Scientist: This site mixes oily side chains, exposed backbone and scattered charges. How does a binder cover the first while paying for the water it strips from the others?

Colleague: That is the problem for this 63-residue minibinder against an expansin-like EG45 domain-containing protein from Euthyneura. All structures and changes in binding here are predictions, not measurements.

Scientist: The target is: MFSILLDDTNVLASPPVPALAEQKCSVDSHGIRRYNGKPCASTTRYDDGHRGACGCGPANSDNPYTWNLADYVTAPNQKFFDDGGMNTWCGSNCGVCVKLTPTDQPNTHGYEVHFDLQNNKGQVSNGLGWDNPECTWERVACPSYLSSYYKQCECF

The starting binder is: MPRRLRELFERNDINPDDLEEIIDDGERIYRIESPEGRIFEFSLDDDDDDDDDVEISFYFFVV

A model of the two together, with the target as the first chain:
Amino acid sequence: MFSILLDDTNVLASPPVPALAEQKCSVDSHGIRRYNGKPCASTTRYDDGHRGACGCGPANSDNPYTWNLADYVTAPNQKFFDDGGMNTWCGSNCGVCVKLTPTDQPNTHGYEVHFDLQNNKGQVSNGLGWDNPECTWERVACPSYLSSYYKQCECF
Amino acid sequence: MPRRLRELFERNDINPDDLEEIIDDGERIYRIESPEGRIFEFSLDDDDDDDDDVEISFYFFVV
Repeated sequence: MFSILLDDTNVLASPPVPALAEQKCSVDSHGIRRYNGKPCASTTRYDDGHRGACGCGPANSDNPYTWNLADYVTAPNQKFFDDGGMNTWCGSNCGVCVKLTPTDQPNTHGYEVHFDLQNNKGQVSNGLGWDNPECTWERVACPSYLSSYYKQCECF
Repeated sequence: MPRRLRELFERNDINPDDLEEIIDDGERIYRIESPEGRIFEFSLDDDDDDDDDVEISFYFFVV
């Protein structure tokens, strides 16, 4: 159980140092904005329920599972979607997850990667409290509890 | 409690005693459901020496 450590870190999380000292992503030698060794990305929100370019849900009808209305899903930009390739359907990163860690800064410029975040239920704006933040990102294998989504998508 | 975690719990009226821990392929993922039915699943990065800067990460499925 994590509760004792969280309670103790709350005391440690409020030091005398000003809370405004958070670093923003900075440009590395290759022109990529990074923070804590991870690349940064911009984010926005979208609120329609239509299926994405990975083919999750029925093609031309209401999705009975409301794929774009449920949990936390994203439609990335072309650079991430197909690893810089030209496919606009079934990109190479269909079926993966991204681990997003917001900074306390809004989007700026100089990002190669952008994540549009599904918000039809207010899960990002109201649930997470995010207002289009800059994030670090990391491509990860999806947690196992998401595996049922694999069987409802055409691209994987 | 880290500031970002406290803000998440306050925004969603979450009782931190209800937090569940899931080990998924060696990664510690925390899960909780708000009284309104919102599900939150996240990880914490606490291996930095700066204790007031605990990072919270969320998982998004590419669709």

How do they meet?

Colleague: The binder's fourth strand pairs backbones with the target around Thr74 and Val96 to Leu100. Its helix lies near target Asp104 and Leu128. Each candidate is built on the best design so far, the incumbent, and compared with it.

Scientist: What does L8K/D51E do?

Colleague: It gives a large predicted loss. Leu8, in the binder's helix, rests against target Leu128, whereas lysine only grazes it, and the pose shifts. Binder position 51 makes no lasting contact either way, so I suspect the charge placed beside an oily surface.

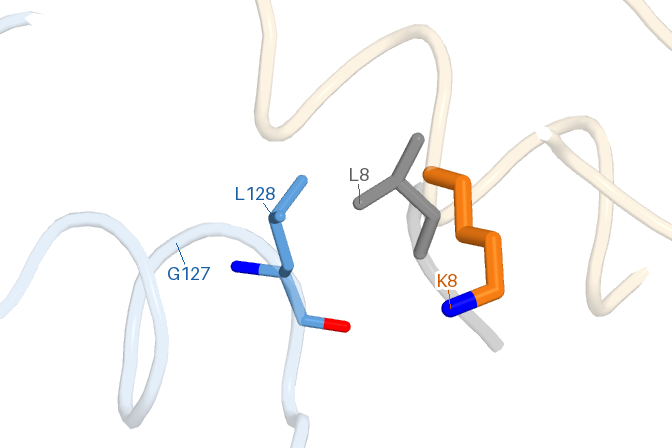
L8K near target Gly127 and Leu128, with the old side chain gray, the new one orange and target residues blue. These views use one predicted model apiece and draw its polar contacts as dashes; the discussion ignores those that don't recur across predictions.

Scientist: And Y30G/R38Y?

Colleague: A predicted loss. Binder Tyr38 keeps arginine's hydrogen bond to the target's Lys121 backbone and spreads over Gly122, Gln123 and Asn126. Those added contacts don't explain the result. Binder Tyr30 has no stable target contact, but glycine may weaken its strand.

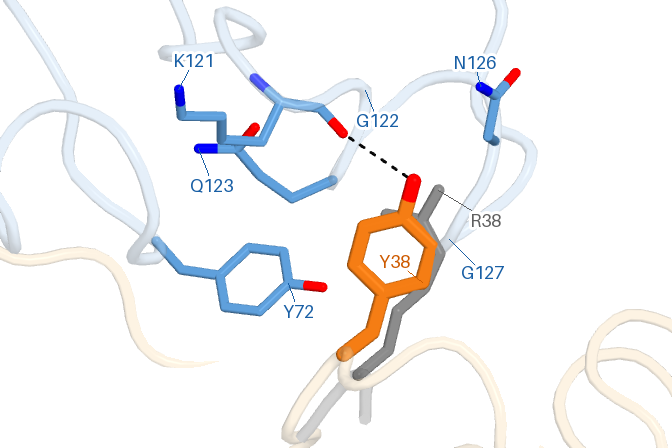
R38Y beside target Lys121, Gly122, Gln123, Asn126 and Gly127.

Scientist: How about M1S/Y59D?

Colleague: The predicted loss is large. Binder Tyr59 lies across target Lys99, Val140 and Pro143, while aspartate hardly reaches the surface. Despite the nearby lysine, a short acid probably cannot replace that broad ring. Binder position 1 stays out of the interface.

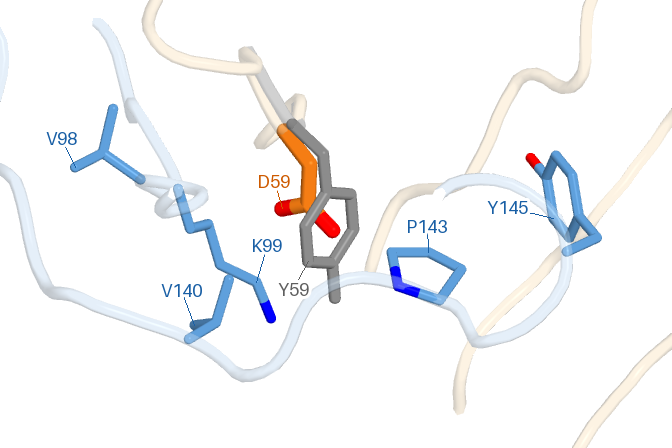
Y59D with target Lys99, Val140 and Pro143.

Scientist: What happens with I56V/F61M?

Colleague: Predicted binding is essentially unchanged, so the incumbent stays. Binder Met61 keeps phenylalanine's backbone bonds to target Tyr72 and Thr74 and much of its packing, exchanging Tyr149 for Leu146. A flexible hydrophobe seems adequate here. Binder position 56 merely brushes the target in both forms.

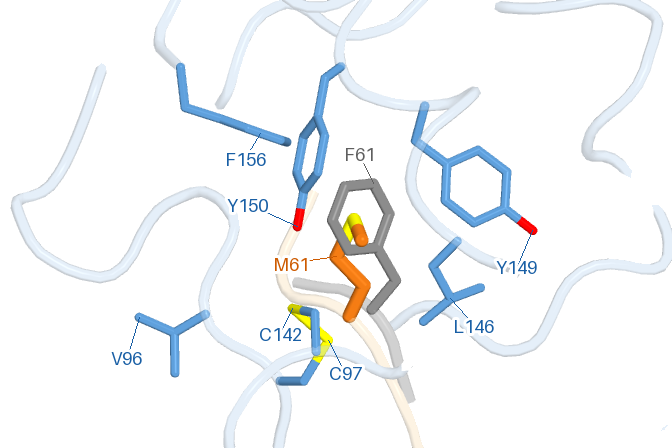
F61M among target Cys97, Cys142, Leu146, Tyr149, Tyr150 and Phe156.

Scientist: And R38L/F61L?

Colleague: No appreciable predicted change. Binder Leu38 gives up the hydrogen bond to target Lys121 and settles against Tyr72 and Leu128. Binder Leu61 keeps its backbone bonds but packs only against target Gly95 and Cys97. The pose shifts, and new contacts from binder Ile39 to target Pro143 and Tyr145 may compensate.

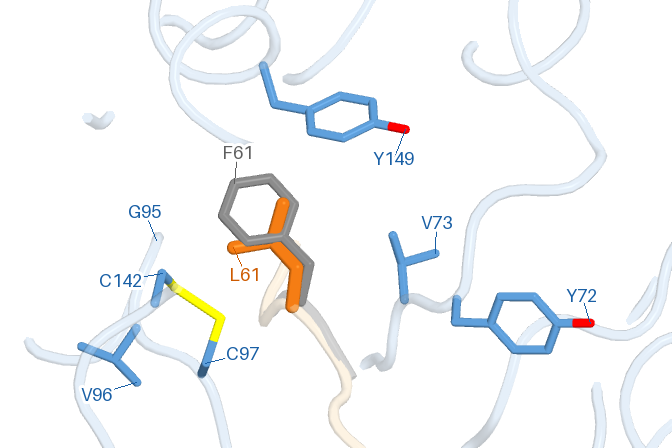
F61L near target Tyr72, Gly95 and Cys97.

Scientist: What about S43D/F60N?

Colleague: That brings a large predicted loss. Binder Phe60 nestles among target Tyr72, Val73, Thr74, Leu100, Leu117, Val124 and Trp130. Small, polar asparagine abandons nearly all of this mostly hydrophobic pocket, and the pose moves. Binder Asp43 also loses serine's hydrogen bond to target Lys99, so both substitutions may contribute.

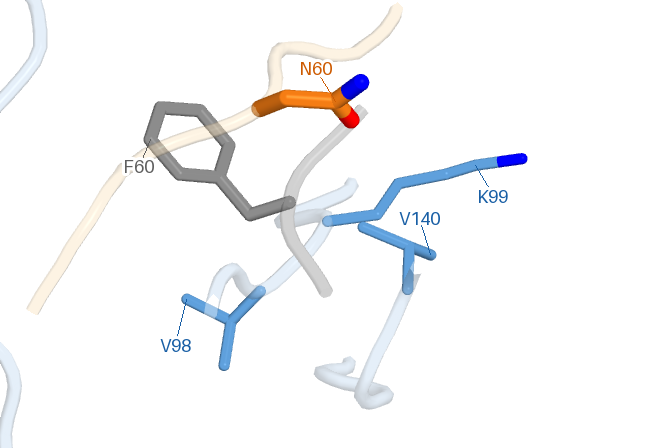
F60N, with the old binder laid onto the new pose, near target Val98, Lys99 and Val140.

Scientist: How does D53S/F60L compare with the incumbent?

Colleague: It is a predicted loss. Binder Leu60 keeps the backbone bond to target Val98 and some packing, but falls short of Leu117, Val124 and Trp130, and the pose shifts. Binder position 53 has no lasting contact. I infer that the pocket needs bulk as well as oiliness.

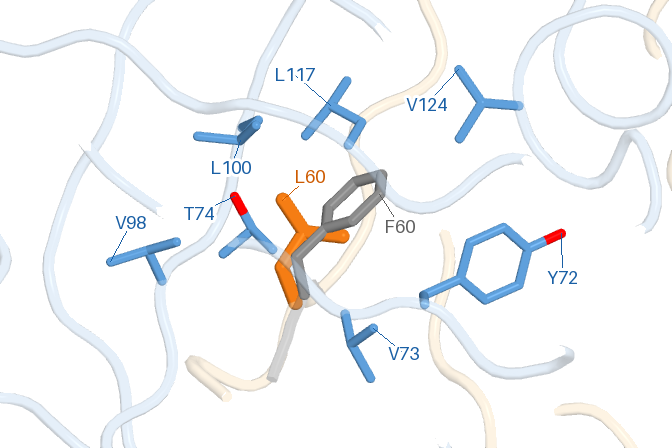
F60L among target Tyr72, Val73, Leu100, Leu117 and Val124.

Scientist: What comes of R3N/L8E?

Colleague: A large predicted loss, with a shifted pose. Binder Asn3 forfeits arginine's salt bridge to target Asp104. Binder Glu8 still lies against target Leu128, but puts a carboxylate where leucine offered hydrocarbon. Either could unsettle the helix.

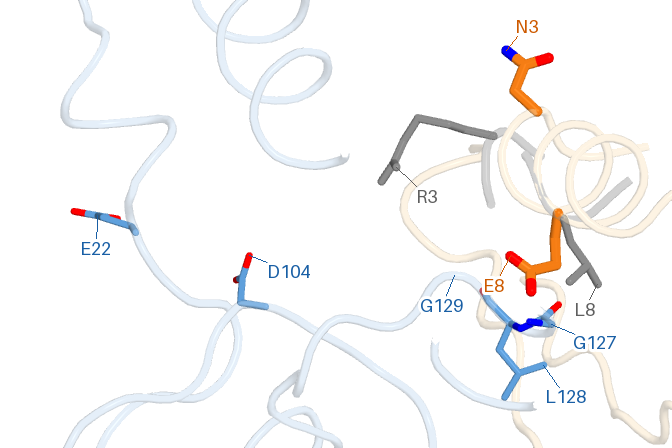
L8E and R3N near target Asp104 and Leu128.

Scientist: And M1L/R38L?

Colleague: Predicted binding holds about level. Binder Leu38 again trades the target's Lys121 backbone for Tyr72 and Leu128 in a shifted pose, while position 1 remains uninvolved. Arginine's hydrogen bond appears replaceable when other packing takes over. The starting design is still the incumbent.

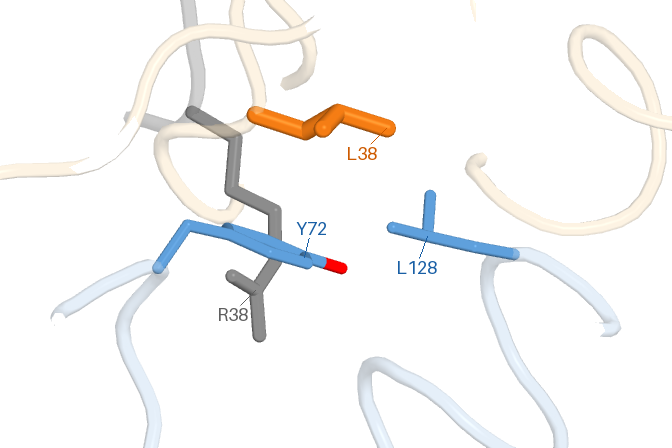
R38L, with the old binder laid onto the new pose, beside target Tyr72 and Leu128.

Scientist: What does I14L/F61L give?

Colleague: A predicted gain, making it the new incumbent. Binder Leu61 retains the backbone bonds and most of phenylalanine's packing, including target Tyr149, Tyr150 and Phe156, while binder Val62 picks up target Asn93. Binder position 14 has no steady contact before or after. The contacts hardly explain the gain, and since F61L came out level alongside R38L, neither substitution earns sole credit.

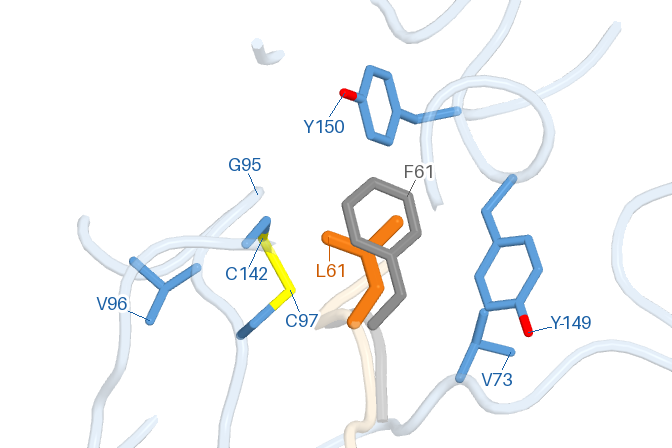
F61L among target Gly95, Cys97, Tyr149 and Tyr150.

Scientist: From there, what about R3L/N12M?

Colleague: The prediction is a large loss. Binder Arg3 loses its salt bridge to target Asp104, and binder Asn12 its hydrogen bond to the target's Gly127 backbone. Both replacements lean on target Leu128 as the pose shifts, and binder Arg4 leaves Asp104 too. Oily contact seems a poor exchange for these directed interactions.

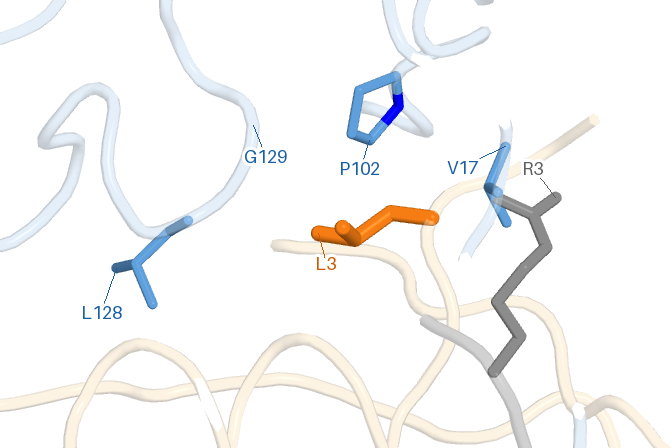
R3L, with the old binder laid onto the new pose, near target Pro102 and Leu128.

Scientist: And R38H/S57Y?

Colleague: A predicted loss. Binder His38 still touches target Gly127 but misses the Lys121 backbone. Binder Tyr57 stays against target Lys99 yet loses serine's hydrogen bond to Thr101. Hydrogen bonds appear elsewhere, apparently without making up the difference.

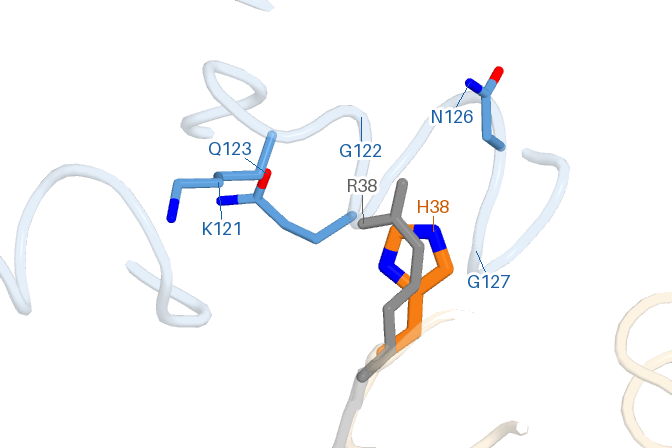
R38H near target Lys121 and Gly127.

Scientist: How does R11W/R38K fare?

Colleague: It comes out as a predicted loss. Binder Trp11 keeps arginine's contact with target Gly129 and adds Asn126, but binder Lys38 holds no stable contact. Positive charge alone seems insufficient at 38: lysine lacks arginine's flat, multi-donor tip and finds no alternative packing. Tryptophan's share is unresolved.

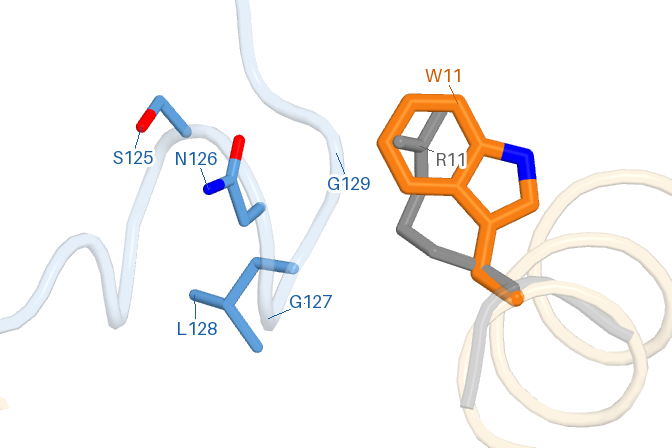
R11W beside target Asn126 and Gly129.

Scientist: What about I29W/V62Q?

Colleague: There is a predicted loss. Binder Trp29 keeps target Pro143 but loses Tyr145, and binder Asp24 loses packing nearby. Binder Gln62 preserves the backbone bonds but swaps valine's packing on target Asn93 and Val96 for Cys54, Phe80 and Phe81. A polar amide may suit that greasy setting less than strand-favoring valine.

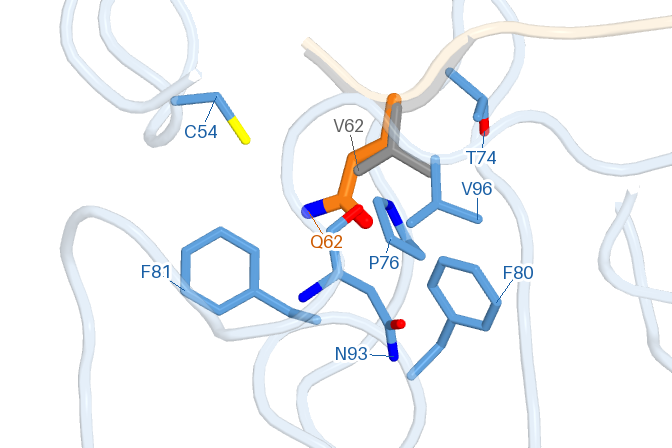
V62Q among target Cys54, Pro76, Phe80, Phe81 and Val96.

Scientist: And R3M/Y59Q?

Colleague: A large predicted loss. Binder Met3 exchanges the salt bridge to target Asp104 for contact with Leu128, and the pose shifts. Binder Gln59 keeps only Val140 of tyrosine's target partners. Both positions have featured in large predicted losses before, but their costs cannot be separated here.

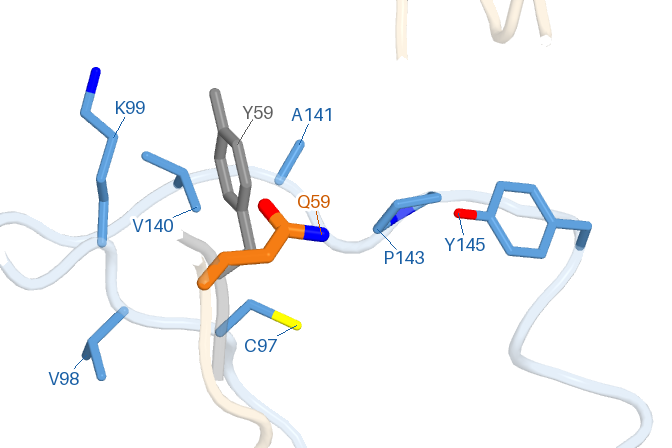
Y59Q with target Lys99, Val140 and Pro143.

Scientist: What happens with E55S/V63N?

Colleague: It yields a predicted gain and becomes the incumbent. Binder Asn63 hydrogen-bonds to target Asn68 and keeps Val73 and the Thr74 backbone, though it gives up Ala53, Cys54 and Cys56. Binder Ser55 drops glutamate's bond to target Asn36, while binder Asp48 and Asp49 now bond to target Asn36 and Tyr35. These polar pairings may account for the gain, which survives binder Leu8 leaving target Leu128.

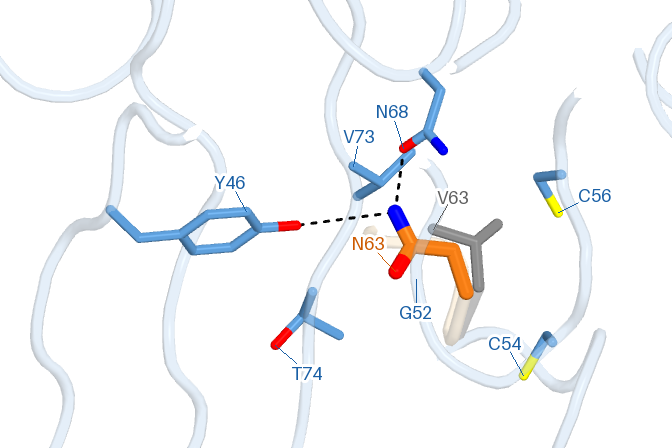
V63N near target Asn68, Val73 and Thr74.

Scientist: And F40Y/S43T on that background?

Colleague: A predicted loss. Binder Tyr40 keeps target Leu128 but loses phenylalanine's contact with Gly127, as does binder Arg38. Binder position 43 only skims target Lys99 either way. The added hydroxyl may fit poorly against this loop.

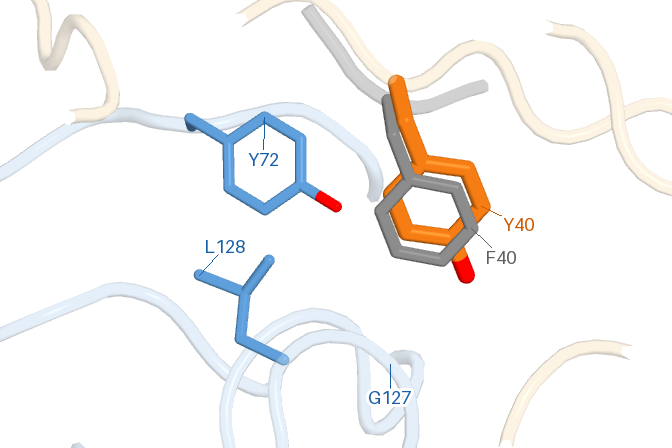
F40Y near target Tyr72, Gly127 and Leu128.

Scientist: What does I39T/I56V do?

Colleague: It gives a predicted loss. Binder Thr39 gains a backbone hydrogen bond to target Tyr72, which isoleucine only grazed, and position 56 stays marginal. Elsewhere, binder Asp48 leaves target Asn36 and binder Val62 leaves target Phe80. I56V appeared earlier in a level candidate, so threonine may be disturbing the binder's sheet, but the cause is uncertain.

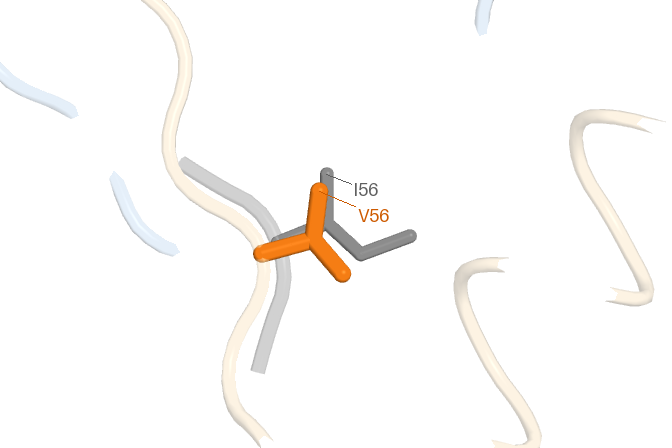
I56V, with no target residue close enough to be drawn.

Scientist: Which design is best overall?

Colleague: The one carrying I14L/E55S/F61L/V63N, a large predicted gain over the start, with a confidently modelled interface: MPRRLRELFERNDLNPDDLEEIIDDGERIYRIESPEGRIFEFSLDDDDDDDDDVSISFYFLVN

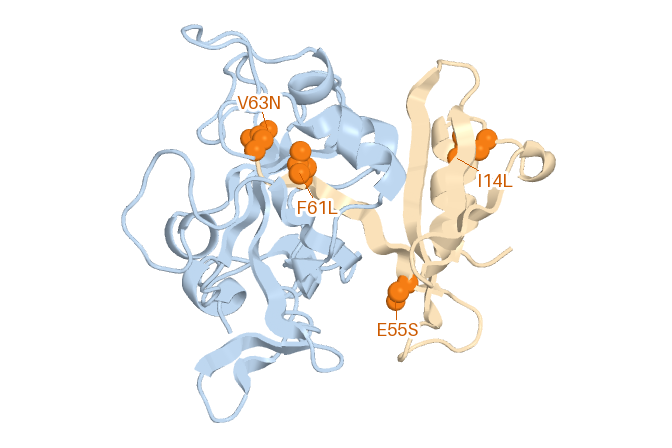
The final complex, with the target pale blue, the binder pale orange and side chains that differ from the start as orange spheres.

Scientist: So what does this target want from a binder?

Colleague: The predictions favor a strand whose backbone pairs with the target through binder positions 58 and 60 to 63. Along it, they favor tyrosine at 59 over target Val140 and Pro143, and phenylalanine at 60 reaching target Leu117, Val124 and Trp130. Position 61 accepts several hydrophobes, with leucine in the best design, and valine suits 62.

Around that core, they favor binder Arg3 and Arg4 by target Asp104, and binder Asn12 and Phe40 at target Gly127. Position 38 takes arginine or leucine. At the edges, the best design pairs binder Asn63 with target Asn68, and has Ser55 with an acidic loop reaching target Tyr35 and Asn36.

They disfavor charge at binder position 8, losing arginine at 3, short polar replacements at 59 and anything tried that is smaller at 60. Because substitutions come in pairs, these preferences are inferences, and extra contacts alone do not ensure a predicted gain.